The target is the OCT domain of the GTPase Obg from Pediococcus pentosaceus.

Target sequence: YEFSSEKDFTIENIDDVWVIEGEKIEKLFKMTDTTHDESLLRFARQMRGMGIDDELRRLGARNGDSVQILDFVFEFVE

Starting antibody Fv, with heavy (HC) and light (LC) chains each numbered sequentially: VH: QVQLQQSGAELVKPGASVKLSCTPSGFISKNLFTQWVKQRPEQGLEWIGRIIFNTGKAKYDPKFQGKATITADTSSNTAYLQLSSLTSEDTAVYYCASPKENPYYGKGYEYWGQGTTVTVSS VL: DIEMTQSPSSLGVSVGEKVTMSCKSSQNLLSKLRGKNLLAWYQQKPGQSPKLLIYWASTRSSGVPDRFTGTGSGTDFTLTISSVKAEDLAVYYCQQLFGKPSTFGAGTKLELK

The predicted pose of the binder on its target:
């Protein structure tokens, strides 16, 4: 069984950052007001619902690793 | 046209600590990602670690865990490298470097500081 | 760690000669996300900071003369200088940009005969 891009997103470590790309997650991020905590929490739930957290964990991401979507950088929390 | 301005040379005794700085010059107002590199006399480049200013999080080569501490001040766009418990093995030139574009494209490091020489002598 | 092996360690040349130098990685550097090999080449002249020459294995950085050419893919990479000038005397380093950590090769020193 392959775990690659069938989840509508791709994750790769580039220069010590977990970079996430995908049409759906990028659209959801563009609709997210990063200045409001409720909007960020909703975005975090959307990422988990898409299986992004599970894929990061499978690839070896650990607490405190940096993750990036477009121009947004945040910490991975297990 | 962006240059990284590093702090001046340091002459220090074994066992001491030193803190080096790295600040962009020119029109760039923010530095999102900075790496630090060590070069001993007549030797190659060693990656020490990097910091992301937005999160304040640094990552290190395991060889520098406990030796190096990388921090940043987002208000001044300054990155710092602190070296502790200095020995003769820490005598080197230390460079900071930053990518021109978003670092996550993997385009390497276009901007480099001039280097800071640290000399550890008894 | 991704090991980066450069050869030769030093190379004597005459002005006008074509030179090549090798950089090999212990792991494939092709990014599926970027469609590019995440390898950079740097030039460091005596007493100076490193200068980015090539990124993505084969793309020249702005202002780099076209006599510098990067080639290769996967694990095997080459930097070529088609006609060496005296100003090209330097140490050349490759760096992989996948991380964990980002690592440099040991360098190839280019010297005049």
């Amino acid at each position: 069984y392959e775990f690659s891009s069938e989840k509508d997103f791709t994750i790769e470590n580039i220069d010590d950052v977990w970079v996430i790309e995908g049409e759906k997650i990028e659209k959801l991020f563009k609709m997210t007001d990063t200045t409001h905590d409720e909007s960020l929490l909703r975005f975090a739930r959307q990422m988990r619902g898409m299986g992004i957290d599970d894929e990061l964990r499978r690839l070896g991401a650990r607490n405190g690793d940096s993750v990036q979507i477009l121009d947004f950088v945040f910490e991975f929390v297990e | 046209q962006v240059q990284l301005q590093q702090s001046g040379a340091e002459l220090v005794k074994p066992g001491a600590s030193v803190k080096l700085s790295c600040t962009p010059s020119g029109f760039i107002s923010k530095n999102l990602f900075t790496q630090w590199v060590k070069q001993r006399p007549e030797q190659g480049l060693e990656w020490i670690g990097r910091i992301i200013f937005n999160t304040g999080k640094a990552k290190y080569d395991p060889k520098f865990q406990g030796k190096a501490t990388i921090t940043a001040d987002t208000s001044s766009n300054t990155a710092y490298l602190q070296l502790s418990s200095l020995t003769s093995e820490d005598t080197a030139v230390y460079y900071c470097a930053s990518p021109k574009e978003n670092p996550y494209y993997g385009k390497g490091y276009e901007y480099w500081g001039q280097g800071t020489t640290v000399t550890v002598s008894s | 760690d991704i090991e980066m092996t450069q050869s030769p360690s030093s190379l004597g040349v005459s002005v006008g000669e074509k030179v090549t130098m090798s950089c090999k990685s212990s792991q494939n550097l092709l990014s599926k996300l970027r469609g590019k090999n995440l390898l950079a080449w740097y030039q460091q002249k005596p007493g100076q900071s490193p200068k980015l020459l090539i990124y993505w294995a084969s793309t020249r950085s702005s202002g780099v003369p076209d006599r510098f050419t990067g080639t290769g893919s996967g694990t095997d990479f080459t930097l070529t200088i088609s006609s060496v000038k005296a100003e090209d005397l330097a140490v050349y380093y490759c760096q992989q940009l996948f991380g964990k950590p980002s690592t440099f090769g040991a360098g190839t020193k280019l010297e005049l005969k």

All structures and binding effects described here are computed predictions, not measurements.

## Mutant 1: LC R34W and K100D

LC R34 packs against target I14 and forms a salt bridge with E21, while LC K100 contacts target W18 and makes a backbone hydrogen bond to D16. Is this mutant an improvement on the starting design, our initial template?

Prediction: No, a large step backward. No reliable pose emerges. Added bulk, or a more negative charge facing an acidic surface, may be responsible.

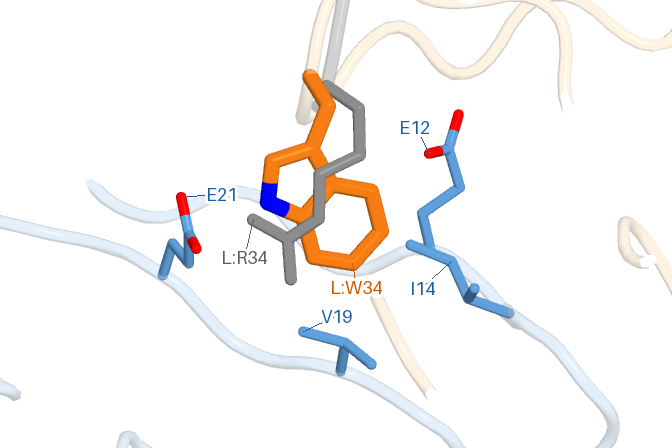
LC R34W overlaid on the template's pose, with the old side chain gray, the new one orange and target E12, I14, V19 and E21 blue. Each close-up shows one of several predicted models, with close polar atoms joined by dashes; the text follows the consensus of the predictions, so the two can differ.

## Mutant 2: HC R50S and LC L38W

HC R50 hydrogen-bonds to the backbone of target D16, and LC L38 rests against target I14. Are these substitutions favourable for binding?

Prediction: No, strongly unfavourable. The antibody cannot be placed with confidence. Serine may be too short to replace arginine, or tryptophan too large beside target I14.

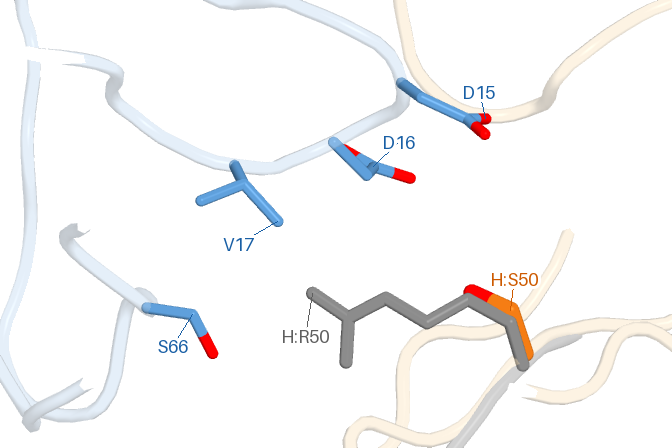
HC R50S overlaid on the template's pose, with target D15, D16, V17 and S66.

## Mutant 3: LC L38N and K100V

LC L38 touches target I14, and LC K100 engages target D16 and W18. Does binding improve over the template?

Prediction: Yes, binding improves, and this becomes the template. LC N38 only grazes target I14, while LC V100 packs against target D15 and D16. HC K59 switches its salt bridge from target D65 to D16, HC P103 and LC F98 gain packing, and HC R50 and Y109 lose hydrogen bonds. The benefit may come from this wider rearrangement, so neither substitution gets sole credit.

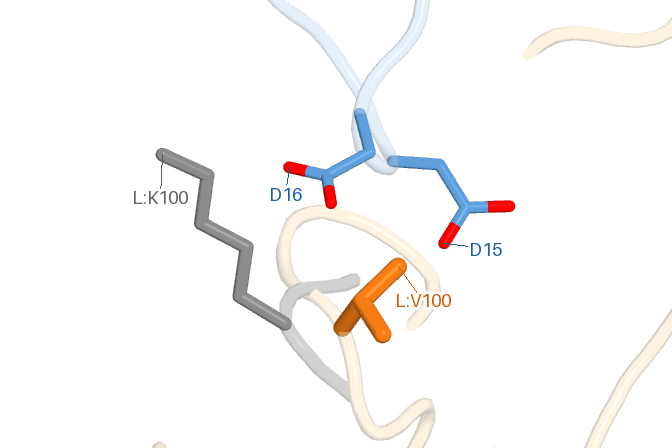
LC K100V beside target D15 and D16, with the old binder overlaid on the new pose.

## Mutant 4: HC Y105R and LC N38L

HC Y105 lies against target V19 and Q68, while LC N38 scarcely reaches target I14. Is this pair an improvement on the template?

Prediction: Yes, an improvement, and both substitutions carry forward. The restored LC L38 packs against target I14 again, while HC R105 has no stable partner. Hydrophobic packing and added positive charge near an acidic target could each contribute.

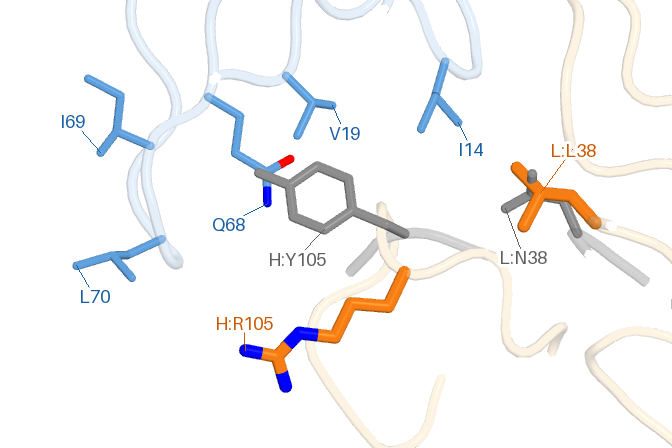
HC Y105R and LC N38L with target I14, V19, Q68, I69 and L70.

## Mutant 5: LC F98I and G99E

LC F98 shares a backbone-to-backbone hydrogen bond with target D15, which LC G99 only brushes. Is this a favourable change?

Prediction: No, unfavourable. Both contacts persist, so they do not explain the decline. Losing the aromatic ring or placing an acid near target D15 may matter.

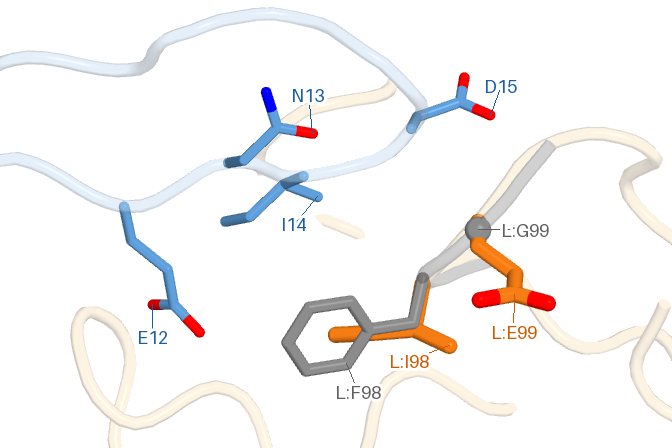
LC F98I and G99E with target E12, N13, I14 and D15.

## Mutant 6: LC F98I

Here only LC F98, backbone partner of target D15, changes. Compared with the template, does binding improve?

Prediction: No, binding declines, even with LC G99 intact. The backbone bond survives, and HC Y104 gains contact with target V19. Branched isoleucine may fit this loop less well than a flat ring.

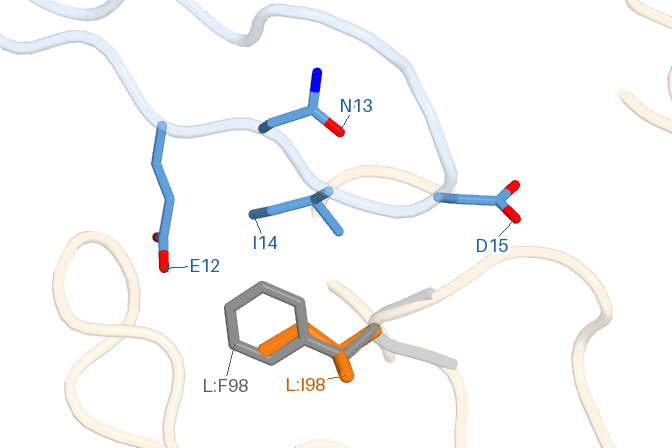
LC F98I with target E12, N13, I14 and D15.

## Mutant 7: HC R50N

In the current template, HC R50 forms a salt bridge with target D15 and hydrogen-bonds to its backbone. Is asparagine an improvement?

Prediction: No, a large step backward. HC N50 hardly reaches target D15, and HC K57 loses contact with target E75. This position probably needs both length and positive charge.

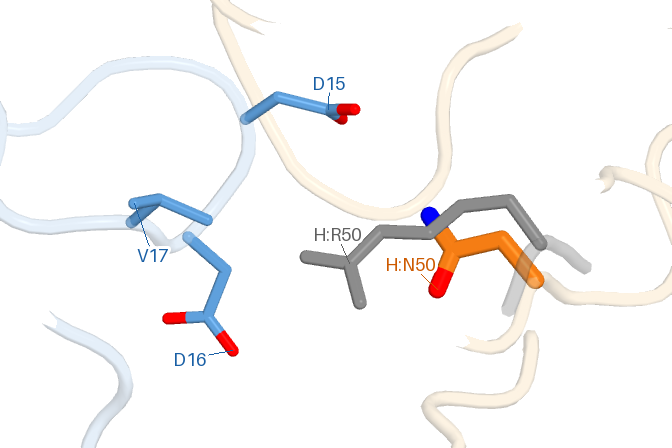
HC R50N with target D15, D16 and V17.

## Mutant 8: HC K30Y and LC L97F

HC K30 makes only glancing contact with target D71, as LC L97 does with target I14 and D15. Are aromatic rings favourable here?

Prediction: Neutral, neither favourable nor harmful, so the template stays. HC Y30 packs against target D71, while LC F97 remains marginal. The extra packing seems to add little, unless the two effects cancel.

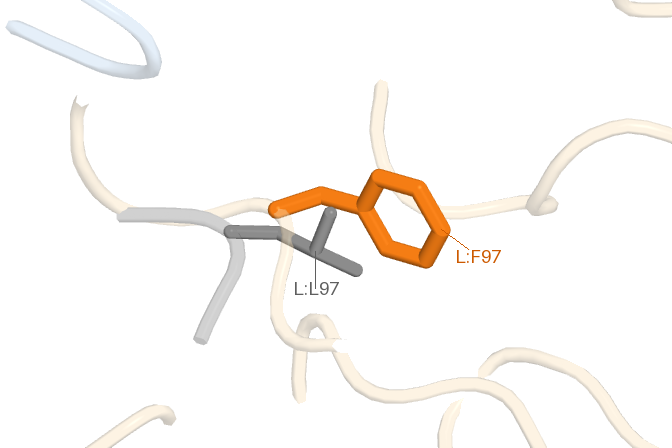
LC L97F, with no target residue close enough to draw.

## Mutant 9: HC F33W

HC F33 has no lasting contact with the target. Does tryptophan improve binding?

Prediction: No, binding is on a par, and the template is unchanged. HC W33 reaches target D15 and V17, but covering a charged group may offset the added packing.

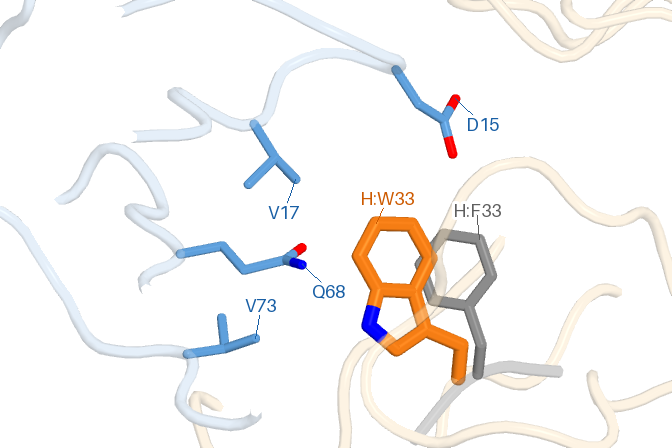
HC F33W with target D15, V17, Q68 and V73.

## Mutant 10: LC L33R

LC L33 sits against target I11, E12, V19 and E21, with a backbone hydrogen bond to E12. Is arginine an improvement on the template?

Prediction: No, a step backward. LC R33 trades those contacts for packing against target T10. Despite the nearby acids, the site appears to prefer a hydrophobic side chain lying across the strands.

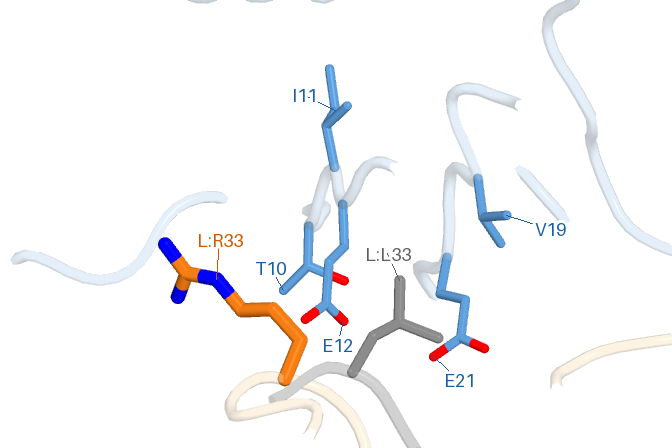
LC L33R with target T10, I11, E12, V19 and E21.

## Mutant 11: HC R50K and Y104W

HC R50 holds target D15 through a salt bridge and a hydrogen bond, and HC Y104 touches target D15, V17 and Q68. Are these substitutions favourable?

Prediction: No, unfavourable. HC K50 keeps both interactions, while HC W104 packs against target I14 and D15 and makes a backbone hydrogen bond to Q68. Either lysine's different bonding geometry or the shifted ring could be the cause.

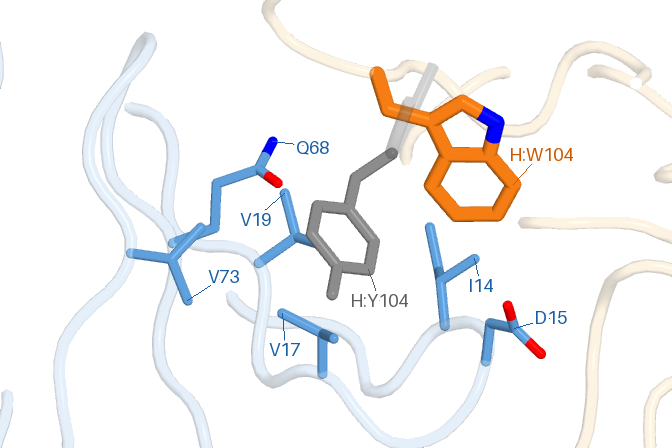
HC Y104W with target I14, D15, V17, V19, Q68 and V73.

## Mutant 12: LC S102Y

LC S102 hydrogen-bonds to target D15. Does binding improve with tyrosine?

Prediction: No, binding declines sharply, and no dependable pose is found. Tyrosine carries its hydroxyl much farther out, on a ring that probably cannot fit here.

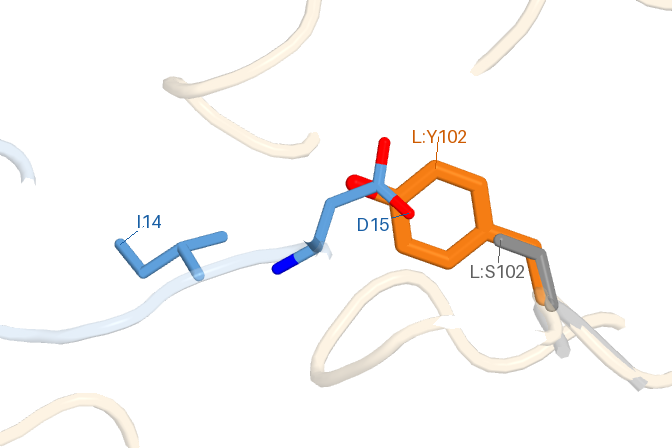
LC S102Y overlaid on the template's pose, with target I14 and D15.

## Mutant 13: HC P103E

HC P103 makes no consistent target contact in this template. Is glutamate an improvement?

Prediction: Yes, an improvement, and it joins the template. HC E103 packs against target L70 and D71, despite the latter's like charge. HC L32 gains contact with target V73, and HC F33 and N102 with target Q68. Losses include the LC L33 hydrogen bond to target E12 and the LC R34 salt bridge to target E21. Removing proline may let the loop settle differently, so the gain need not come from charge.

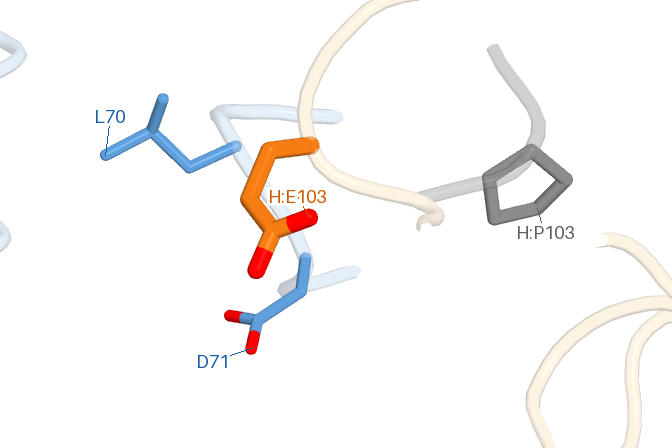
HC P103E beside target L70 and D71, with the old binder overlaid on the new pose.

## Mutant 14: HC I52V and LC L33A

HC I52 touches target V73, while LC L33 spans target T10, E12, V19 and E21. Are smaller side chains favourable?

Prediction: No, unfavourable. HC V52 still meets target V73, but LC A33 contacts only target E12. Lost leucine packing is the likelier cause, though the pair does not isolate it.

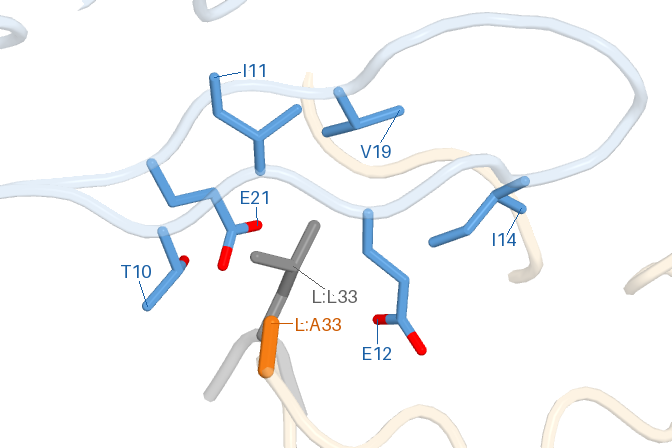
LC L33A with target T10, I11, E12, I14, V19 and E21.

## Mutant 15: HC N102W

HC N102 makes a backbone hydrogen bond to target Q68. Does this version bind better than the template?

Prediction: No, binding declines. HC W102 keeps the bond and reaches target D71, but HC F33 loses target Q68 and HC Y104 loses target L70. The bulky ring may displace its neighbours, outweighing the polar contacts that LC L33 and R34 regain.

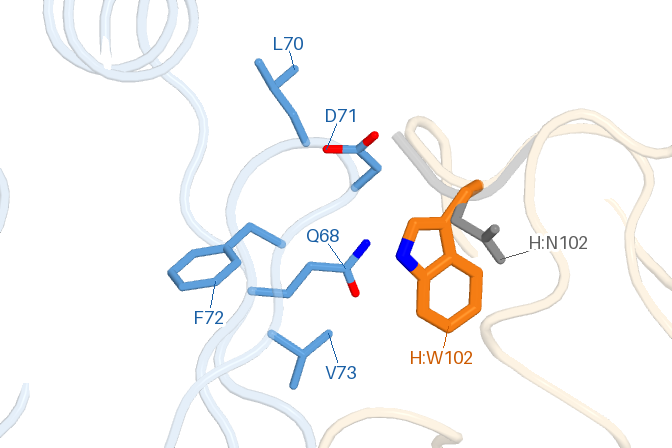
HC N102W with target Q68, L70, D71, F72 and V73.

## Mutant 16: HC K30R and F33Y

HC K30 now forms a salt bridge with target D71, and HC F33 rests against target Q68. Is this mutant an improvement?

Prediction: No, a step backward. Neither new residue holds a steady target contact, and HC Y104 loses its hydrogen bond to target E26. One or both larger side chains may disturb the fit, despite their similar chemistry.

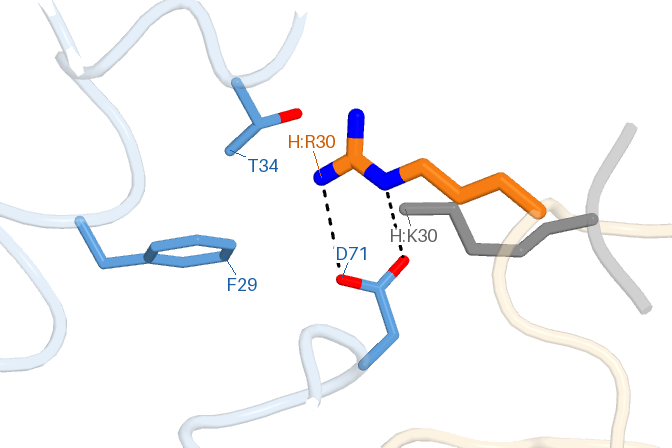
HC K30R with target F29, T34 and D71.

## Mutant 17: LC F98D

LC F98 packs against target E12 and bonds to the backbone of D15. Is aspartate a favourable change?

Prediction: No, unfavourable. The backbone bond remains, but the packing disappears, and HC Y104 and R105 lose hydrogen bonds. A short acid probably suits these acidic neighbours poorly.

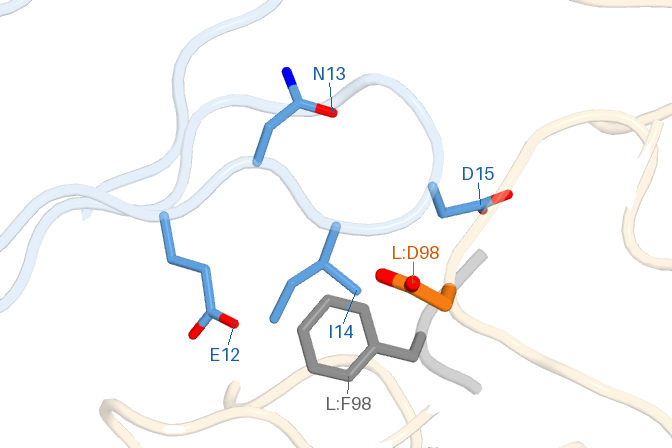
LC F98D with target E12, N13, I14 and D15.

## What this target wants

The best design is mutant 13, which carries HC P103E, HC Y105R and LC K100V. It is predicted to bind far better than the start, with a confidently modelled interface.

Final sequence: VH: QVQLQQSGAELVKPGASVKLSCTPSGFISKNLFTQWVKQRPEQGLEWIGRIIFNTGKAKYDPKFQGKATITADTSSNTAYLQLSSLTSEDTAVYYCASPKENEYRGKGYEYWGQGTTVTVSS VL: DIEMTQSPSSLGVSVGEKVTMSCKSSQNLLSKLRGKNLLAWYQQKPGQSPKLLIYWASTRSSGVPDRFTGTGSGTDFTLTISSVKAEDLAVYYCQQLFGVPSTFGAGTKLELK

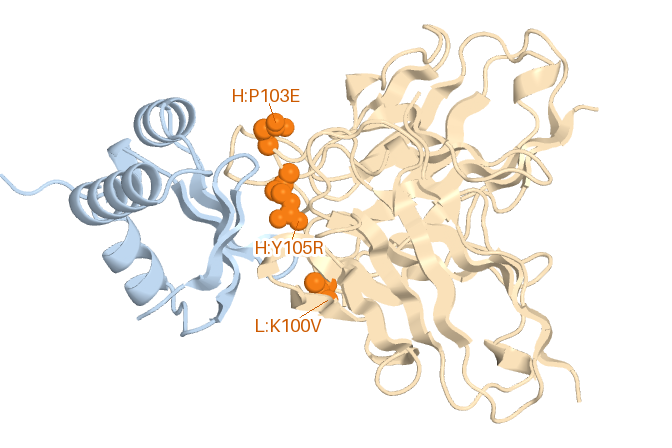
The final complex, with the target pale blue, the binder pale orange and side chains that differ from the start as orange spheres.

The predictions favour positive and polar partners for the target's acidic loops. In the final model, target D15 forms salt bridges with HC R50 and R105 and a hydrogen bond with the small LC S102. HC K59 pairs with target D16, beside the compact LC V100, and HC K30 pairs with target D71.

Along the strands, they favour hydrophobic packing: LC L33 against target V19 and its neighbours, LC L38 against target I14, the LC F98 ring against target E12, and HC I52 against target V73. At HC 103, beside target L70, they prefer glutamate to proline.

They argue against a short, neutral residue at HC 50, bulk at LC 102 or HC 102, and replacing LC L33 or F98. Extra aromatic contact alone brings no predicted gain, and even on this acidic target, positive charge is not expected to help where it displaces good packing.